Engineer: The target is Kelch like family member 6, from Tetrapoda.

Target sequence: MLMAGQRGIWTMGDMVEKSLEEPLAPPTDEPSQKTGDLVEILNEDKAKFDDTGLSLILQNGLETLRVENALTDVILCVDIQEFSCHRVVLAAASNYFRAMFCNDLKEKYEKRIIIKGVDAETMHTLLDYTYTSKALITKQNVQRVLEAANLFQVSC

Starting minibinder: MSIKEELEKLIEKAKNAESPEEAIEYAEKLLETKKKSPSEGSRNSIGYRLMLMAVKAWIEFLKEEEKQ

Predicted structure:
Amino acid sequence: MLMAGQRGIWTMGDMVEKSLEEPLAPPTDEPSQKTGDLVEILNEDKAKFDDTGLSLILQNGLETLRVENALTDVILCVDIQEFSCHRVVLAAASNYFRAMFCNDLKEKYEKRIIIKGVDAETMHTLLDYTYTSKALITKQNVQRVLEAANLFQVSC
Amino acid sequence: MSIKEELEKLIEKAKNAESPEEAIEYAEKLLETKKKSPSEGSRNSIGYRLMLMAVKAWIEFLKEEEKQ
Repeated sequence: MLMAGQRGIWTMGDMVEKSLEEPLAPPTDEPSQKTGDLVEILNEDKAKFDDTGLSLILQNGLETLRVENALTDVILCVDIQEFSCHRVVLAAASNYFRAMFCNDLKEKYEKRIIIKGVDAETMHTLLDYTYTSKALITKQNVQRVLEAANLFQVSC
Repeated sequence: MSIKEELEKLIEKAKNAESPEEAIEYAEKLLETKKKSPSEGSRNSIGYRLMLMAVKAWIEFLKEEEKQ
């Protein structure tokens, strides 16, 4: 929590003045240390903040949970490989999985789900992308990645 | 025909293209077809975003082959 609007020895004006004497905020490519931005003073008792950096923190936490196999609640079975992951992450990121987990389909209740139409290496790439925003696309996998991406699209 | 079906046909045409230039033309058409999709749910999914990234990578790979 930041110290916005707090009384004490120094006023809010003193804080702003010190900031202006130094270089502006660090480059935007620095991760995770950015605090929320004040969006609006609503009234005497309320201030609104928008922290665009929080999403990266949450995503990194979810990836850590996946690696640790913590709180995972579904296993995707592709060929002979199994991928333990989180239903809520998959459903939030993909309408294909949202339809599978949030509707009255049998997969809603099953721990292990067989996925057809994609190979294990491509599924690994898709899951890494889902959890980390990063995908390695190569000459050897690009066509399979494209086909899987198209398969996992579901119109709303 | 649905957008999904149109994309599948474009993917197949690019895979069977007779030249790198023809394959690039189909890949660029894939990008235009995805940009024209009106569904915001589809545009916000990992499938949509990964498809755009894969098509862009594919175009770059094909351009590299033309230089050789």

Analyst: All structures and outcomes here are predicted, with no binding measurements behind them.

Engineer: The first design changes the binder from E to R at position 8, I to R at 11, R to F at 49 and L to Q at 50. How does it compare with the start, our reference?

Analyst: It ranks lower, with no reliable placement on the target. In the reference, I11 in helix 1 rests on target L146, and L50 in helix 3 on Y129, V145 and A149. Polar side chains probably suit these greasy surfaces poorly, though four simultaneous replacements obscure the cause.

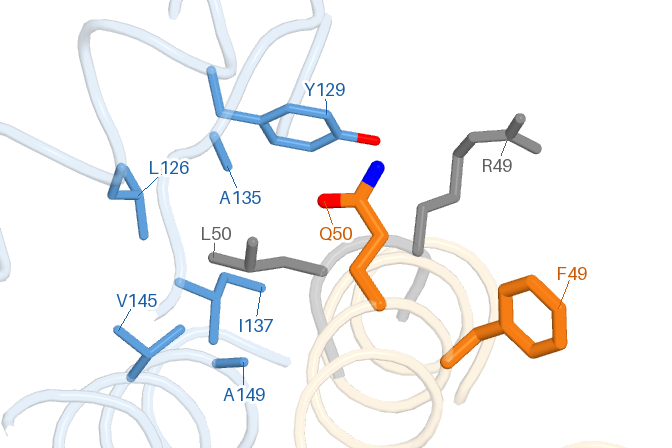
L to Q at 50 and R to F at 49, overlaid on the earlier pose near target Y129, V145 and A149, with old side chains gray, new ones orange and target residues blue. Throughout, dashed lines are the polar contacts of just the one model drawn; the text counts only contacts that most of the models share.

Engineer: What about G to A at position 47, in helix 3?

Analyst: Predicted binding is essentially unchanged. The added methyl meets target F152 and Q153, where glycine made little contact, while binder M53 loses target I137.

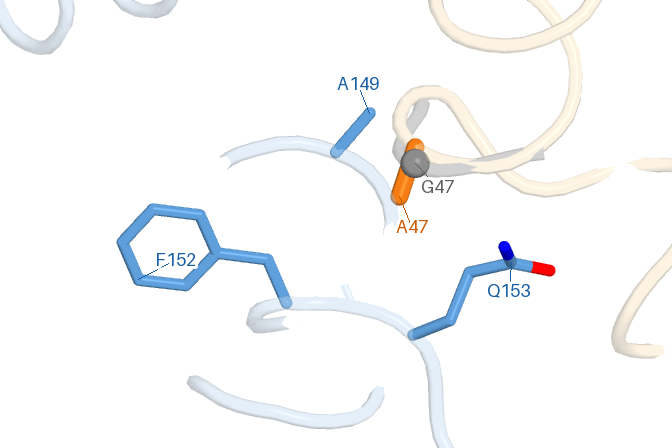
G to A at 47, with target A149, F152 and Q153.

Engineer: And R to Q at position 49 with A to V at 57?

Analyst: The predicted effect is negative, and the pose becomes uncertain. Binder R49 only grazed target Y129, whereas A57 lay against I137. Branched valine may crowd that spot and favors helices less, but neither replacement is isolated.

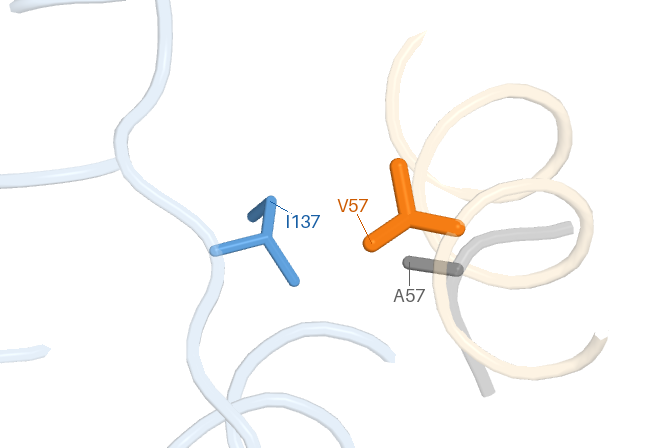
A to V at 57, beside target I137.

Engineer: What does F to T at position 61 do?

Analyst: It gives a poorer predicted binder with no dependable pose. The ring, late in helix 3, covered target I137, T138, K139 and V142. Small, polar threonine probably cannot span that patch.

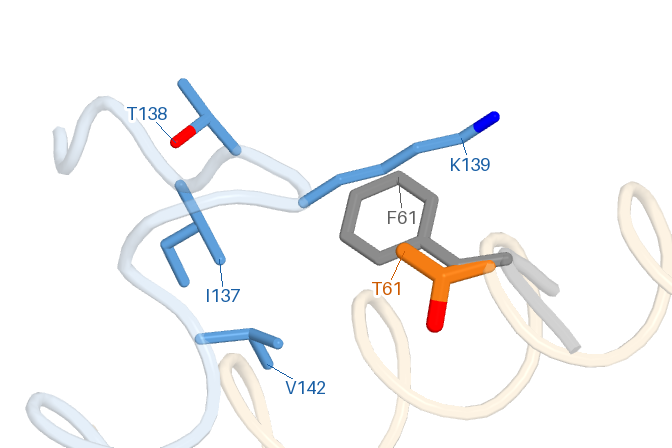
F to T at 61, with target I137, T138, K139 and V142.

Engineer: And L to Q at position 50 alone?

Analyst: Predicted binding is weaker, again without a convincing pose. Setting an amide against target Y129, V145 and A149 likely buries polar atoms without partners. This replacement could by itself account for the first design's decline.

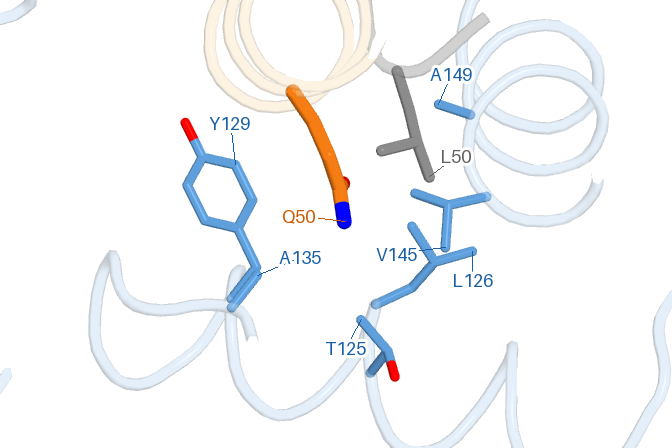
L to Q at 50, among target L126, Y129, V145 and A149.

Engineer: How about R to F at position 49 with M to Y at 51?

Analyst: The design ranks level with the reference. Binder F49 still only brushes target Y129, and Y51 covers L146, A149 and N150 as methionine did, so a ring seems to fit without adding much. Binder K15 loses its salt bridge to target E147.

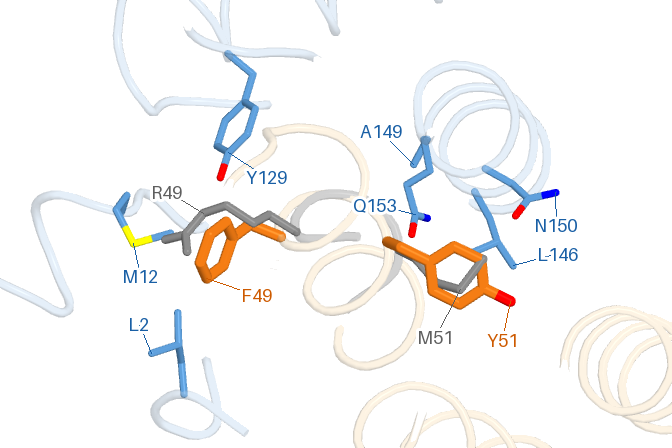
M to Y at 51 and R to F at 49, with the old binder overlaid on the new pose near target Y129, L146, A149 and N150.

Engineer: Next is K to H at position 4, G to Q at 41, I to T at 46 and M to V at 53.

Analyst: There is no clear predicted effect. Binder H4 gains a hydrogen bond to target N150. T46, in helix 3, adds one to the backbone of target A93 but gives up S94, L126 and T130, while V53 leaves Y129 and I137 for L20. Gains and losses may cancel.

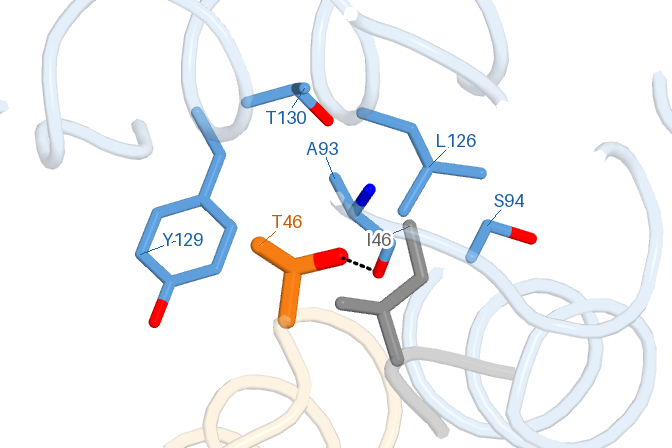
I to T at 46, with target A93, S94, L126, Y129 and T130.

Engineer: What about S to D at position 45, in the loop before helix 3?

Analyst: It is predicted to bind far more tightly and becomes the reference. Serine hardly reached target A93; aspartate nestles against N95 and hydrogen-bonds to its backbone. The backbone of binder G47 also bonds to target Q153. A carboxylate readily accepts a bond from a backbone NH, which plausibly anchors this end of the helix.

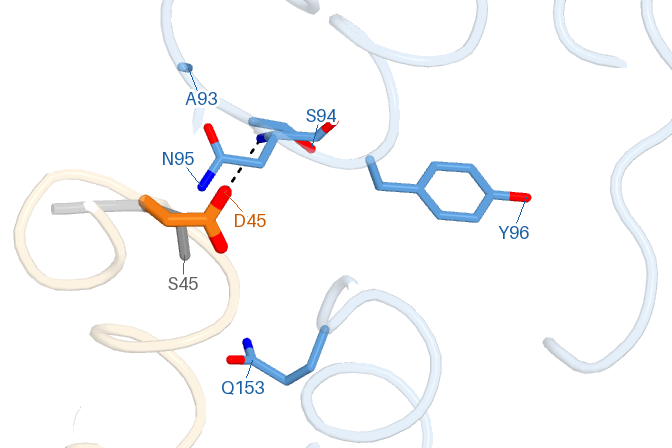
S to D at 45, with target A93, S94, N95, Y96 and Q153.

Engineer: Now I to H at position 11, K to R at 29, I to V at 46 and G to A at 47?

Analyst: This is a better predicted binder, and all four carry forward. Binder H11 keeps target L146 and adds a hydrogen bond to Q143. V46 retains the backbone bond to A93, A47 trades its bond to Q153 for packing against A149, F152 and Q153, and R29 makes no lasting contact. Credit cannot be divided, although alanine at 47 alone was neutral earlier.

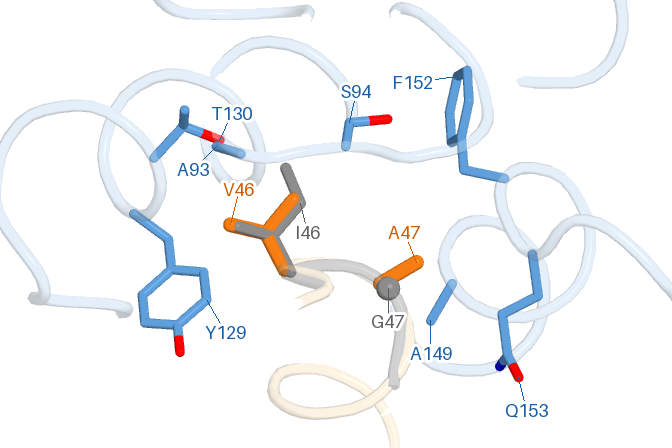
I to V at 46 and G to A at 47, with target A93, Y129, F152 and Q153.

Engineer: And D to Y at position 45?

Analyst: Predicted binding is much weaker. Tyrosine loses the bond to target N95, and neighboring binder V46 loses its backbone bond to A93. Binder R43 also ends up near the like-charged target R98. The bulky ring apparently unseats the loop.

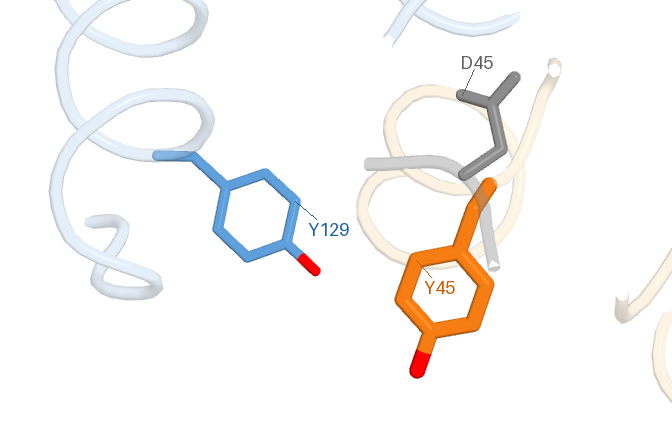
D to Y at 45, with the old binder overlaid on the new pose near target Y129.

Engineer: What follows from K to Q at position 34 with R to Q at 49?

Analyst: The design ranks higher and is the new reference. Binder Q34, in helix 2, keeps the hydrogen bond to target Q153. Q49 stays against Y129 but drops the bond arginine had gained there. Helix 1 picks up target N150 through K4 and E8, which may help, though the contacts give no clear explanation. Glutamine at 49 is evidently acceptable here, casting more suspicion on the earlier valine at 57.

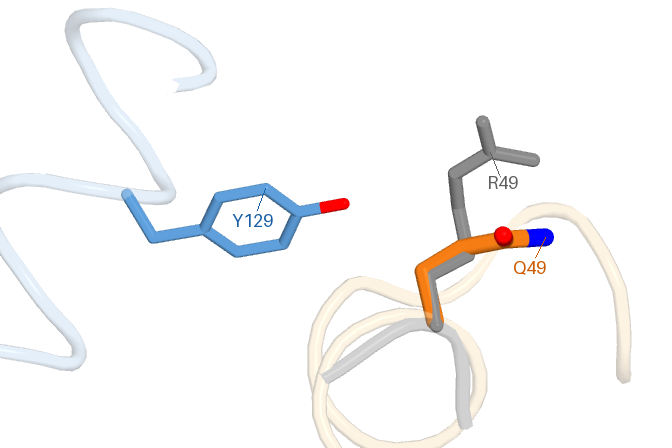
R to Q at 49, beside target Y129.

Engineer: How about E to P at position 8, V to I at 46, A to S at 47 and Q to M at 49?

Analyst: It is predicted to bind more weakly. The three helix 3 replacements largely keep their contacts, but binder P8 loses the hydrogen bond to target N150. Proline may also distort helix 1, making it the likeliest cause.

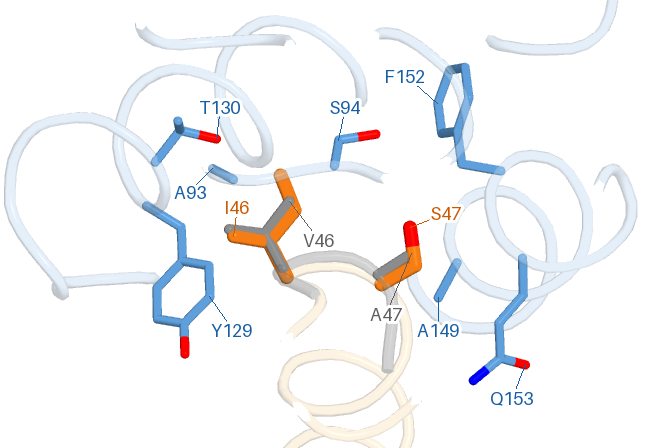
V to I at 46 and A to S at 47, with target A93, Y129, F152 and Q153.

Engineer: And K to Y at position 35 with S to T at 42?

Analyst: The predicted effect is strongly negative. Binder position 35, in helix 2, has no stable target contact either way, and loop position 42 only skims target N95. Yet binder H11 and Q34 lose their bonds to target Q143 and Q153, so the effect seems indirect.

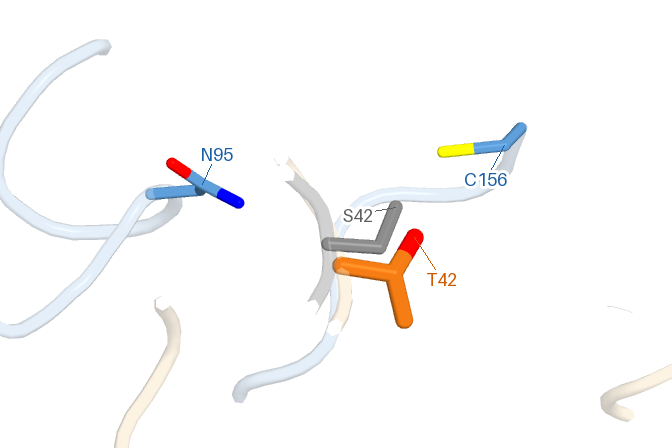
S to T at 42, near target N95 and C156.

Engineer: What about K to G at position 4, E to K at 8, F to P at 61 and E to K at 64?

Analyst: It ranks far lower, with no trustworthy pose. The replacements remove both helix 1 side chains that met target N150, plus the ring over I137 and V142. Glycine and proline may destabilize the helices too.

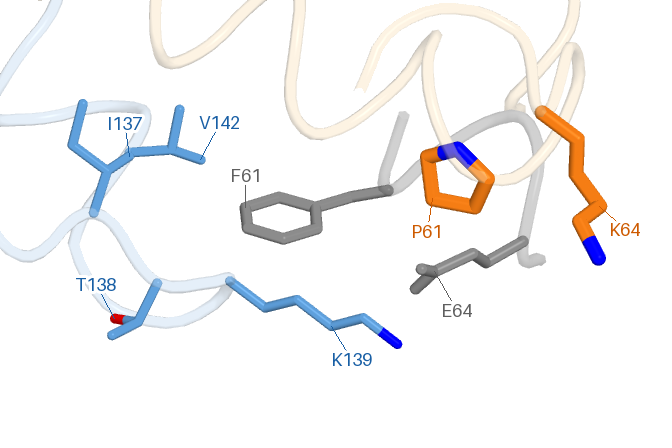
F to P at 61 and E to K at 64, overlaid on the earlier pose near target I137, T138, K139 and V142.

Engineer: And L to Y at position 30, in helix 2?

Analyst: Predicted binding holds about steady, so the reference stays. Tyrosine reaches target N150 with a hydrogen bond that leucine could not make, but binder K4 and E8 lose N150, and Q34 loses its bond to Q153. It looks like an even exchange.

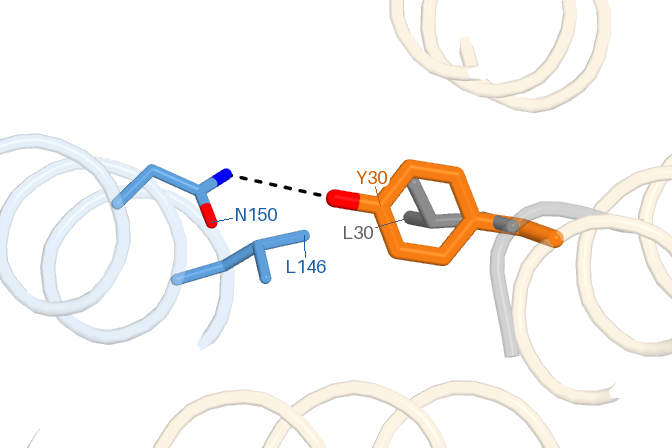
L to Y at 30, with target L146 and N150.

Engineer: What about K to Y at position 35 with F to M at 61?

Analyst: That is a much poorer predicted binder. Binder M61 keeps target I137, T138 and K139 but misses V142, and the salt bridge from binder K15 to target E147 disappears. Y35 again has no steady partner. Both designs containing it fall sharply, but it never appears alone.

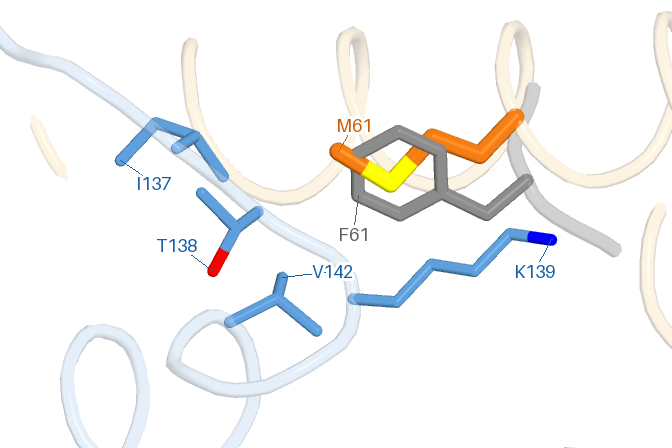
F to M at 61, with target I137, T138, K139 and V142.

Engineer: Which design is best overall?

Analyst: The reference carrying H11, R29, Q34, D45, V46, A47 and Q49. It ranks far above the start, with a confidently predicted interface.

Its sequence: MSIKEELEKLHEKAKNAESPEEAIEYAERLLETQKKSPSEGSRNDVAYQLMLMAVKAWIEFLKEEEKQ

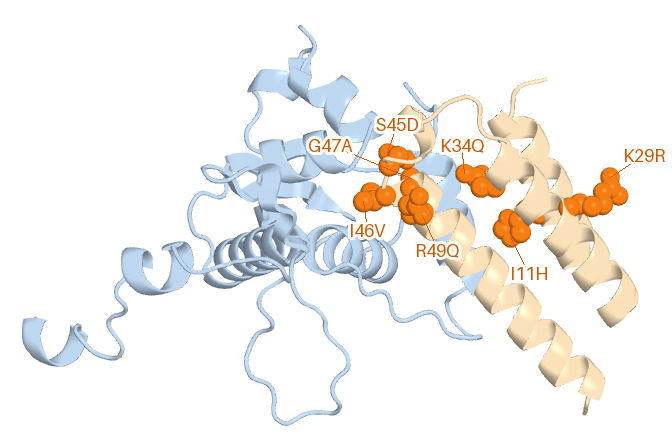
The whole final complex, with the target pale blue, the binder pale orange and side chains that differ from the start as orange spheres.

Engineer: So what does this target want from a binder?

Analyst: The predictions favor a hydrophobic face on helix 3: leucine at 50 against target Y129, V145 and A149, and phenylalanine at 61 over I137 and V142. Binder M51, A54 and W58 cover target L146, though 54 and 58 were never varied.

At one end, they favor aspartate at 45 bonding to the backbone of target N95, followed by a compact branched residue at 46 and a small one at 47. Around the rim, polar binder residues E8, H11, K15 and Q34 pair with target N150, Q143, E147 and Q153, with less evidence for each individually. Position 49 appears flexible.

They disfavor polar replacements at 50 or 61 and a bulky ring at 45. On evidence from combined replacements only, also avoid helical prolines, valine at 57 and tyrosine at 35.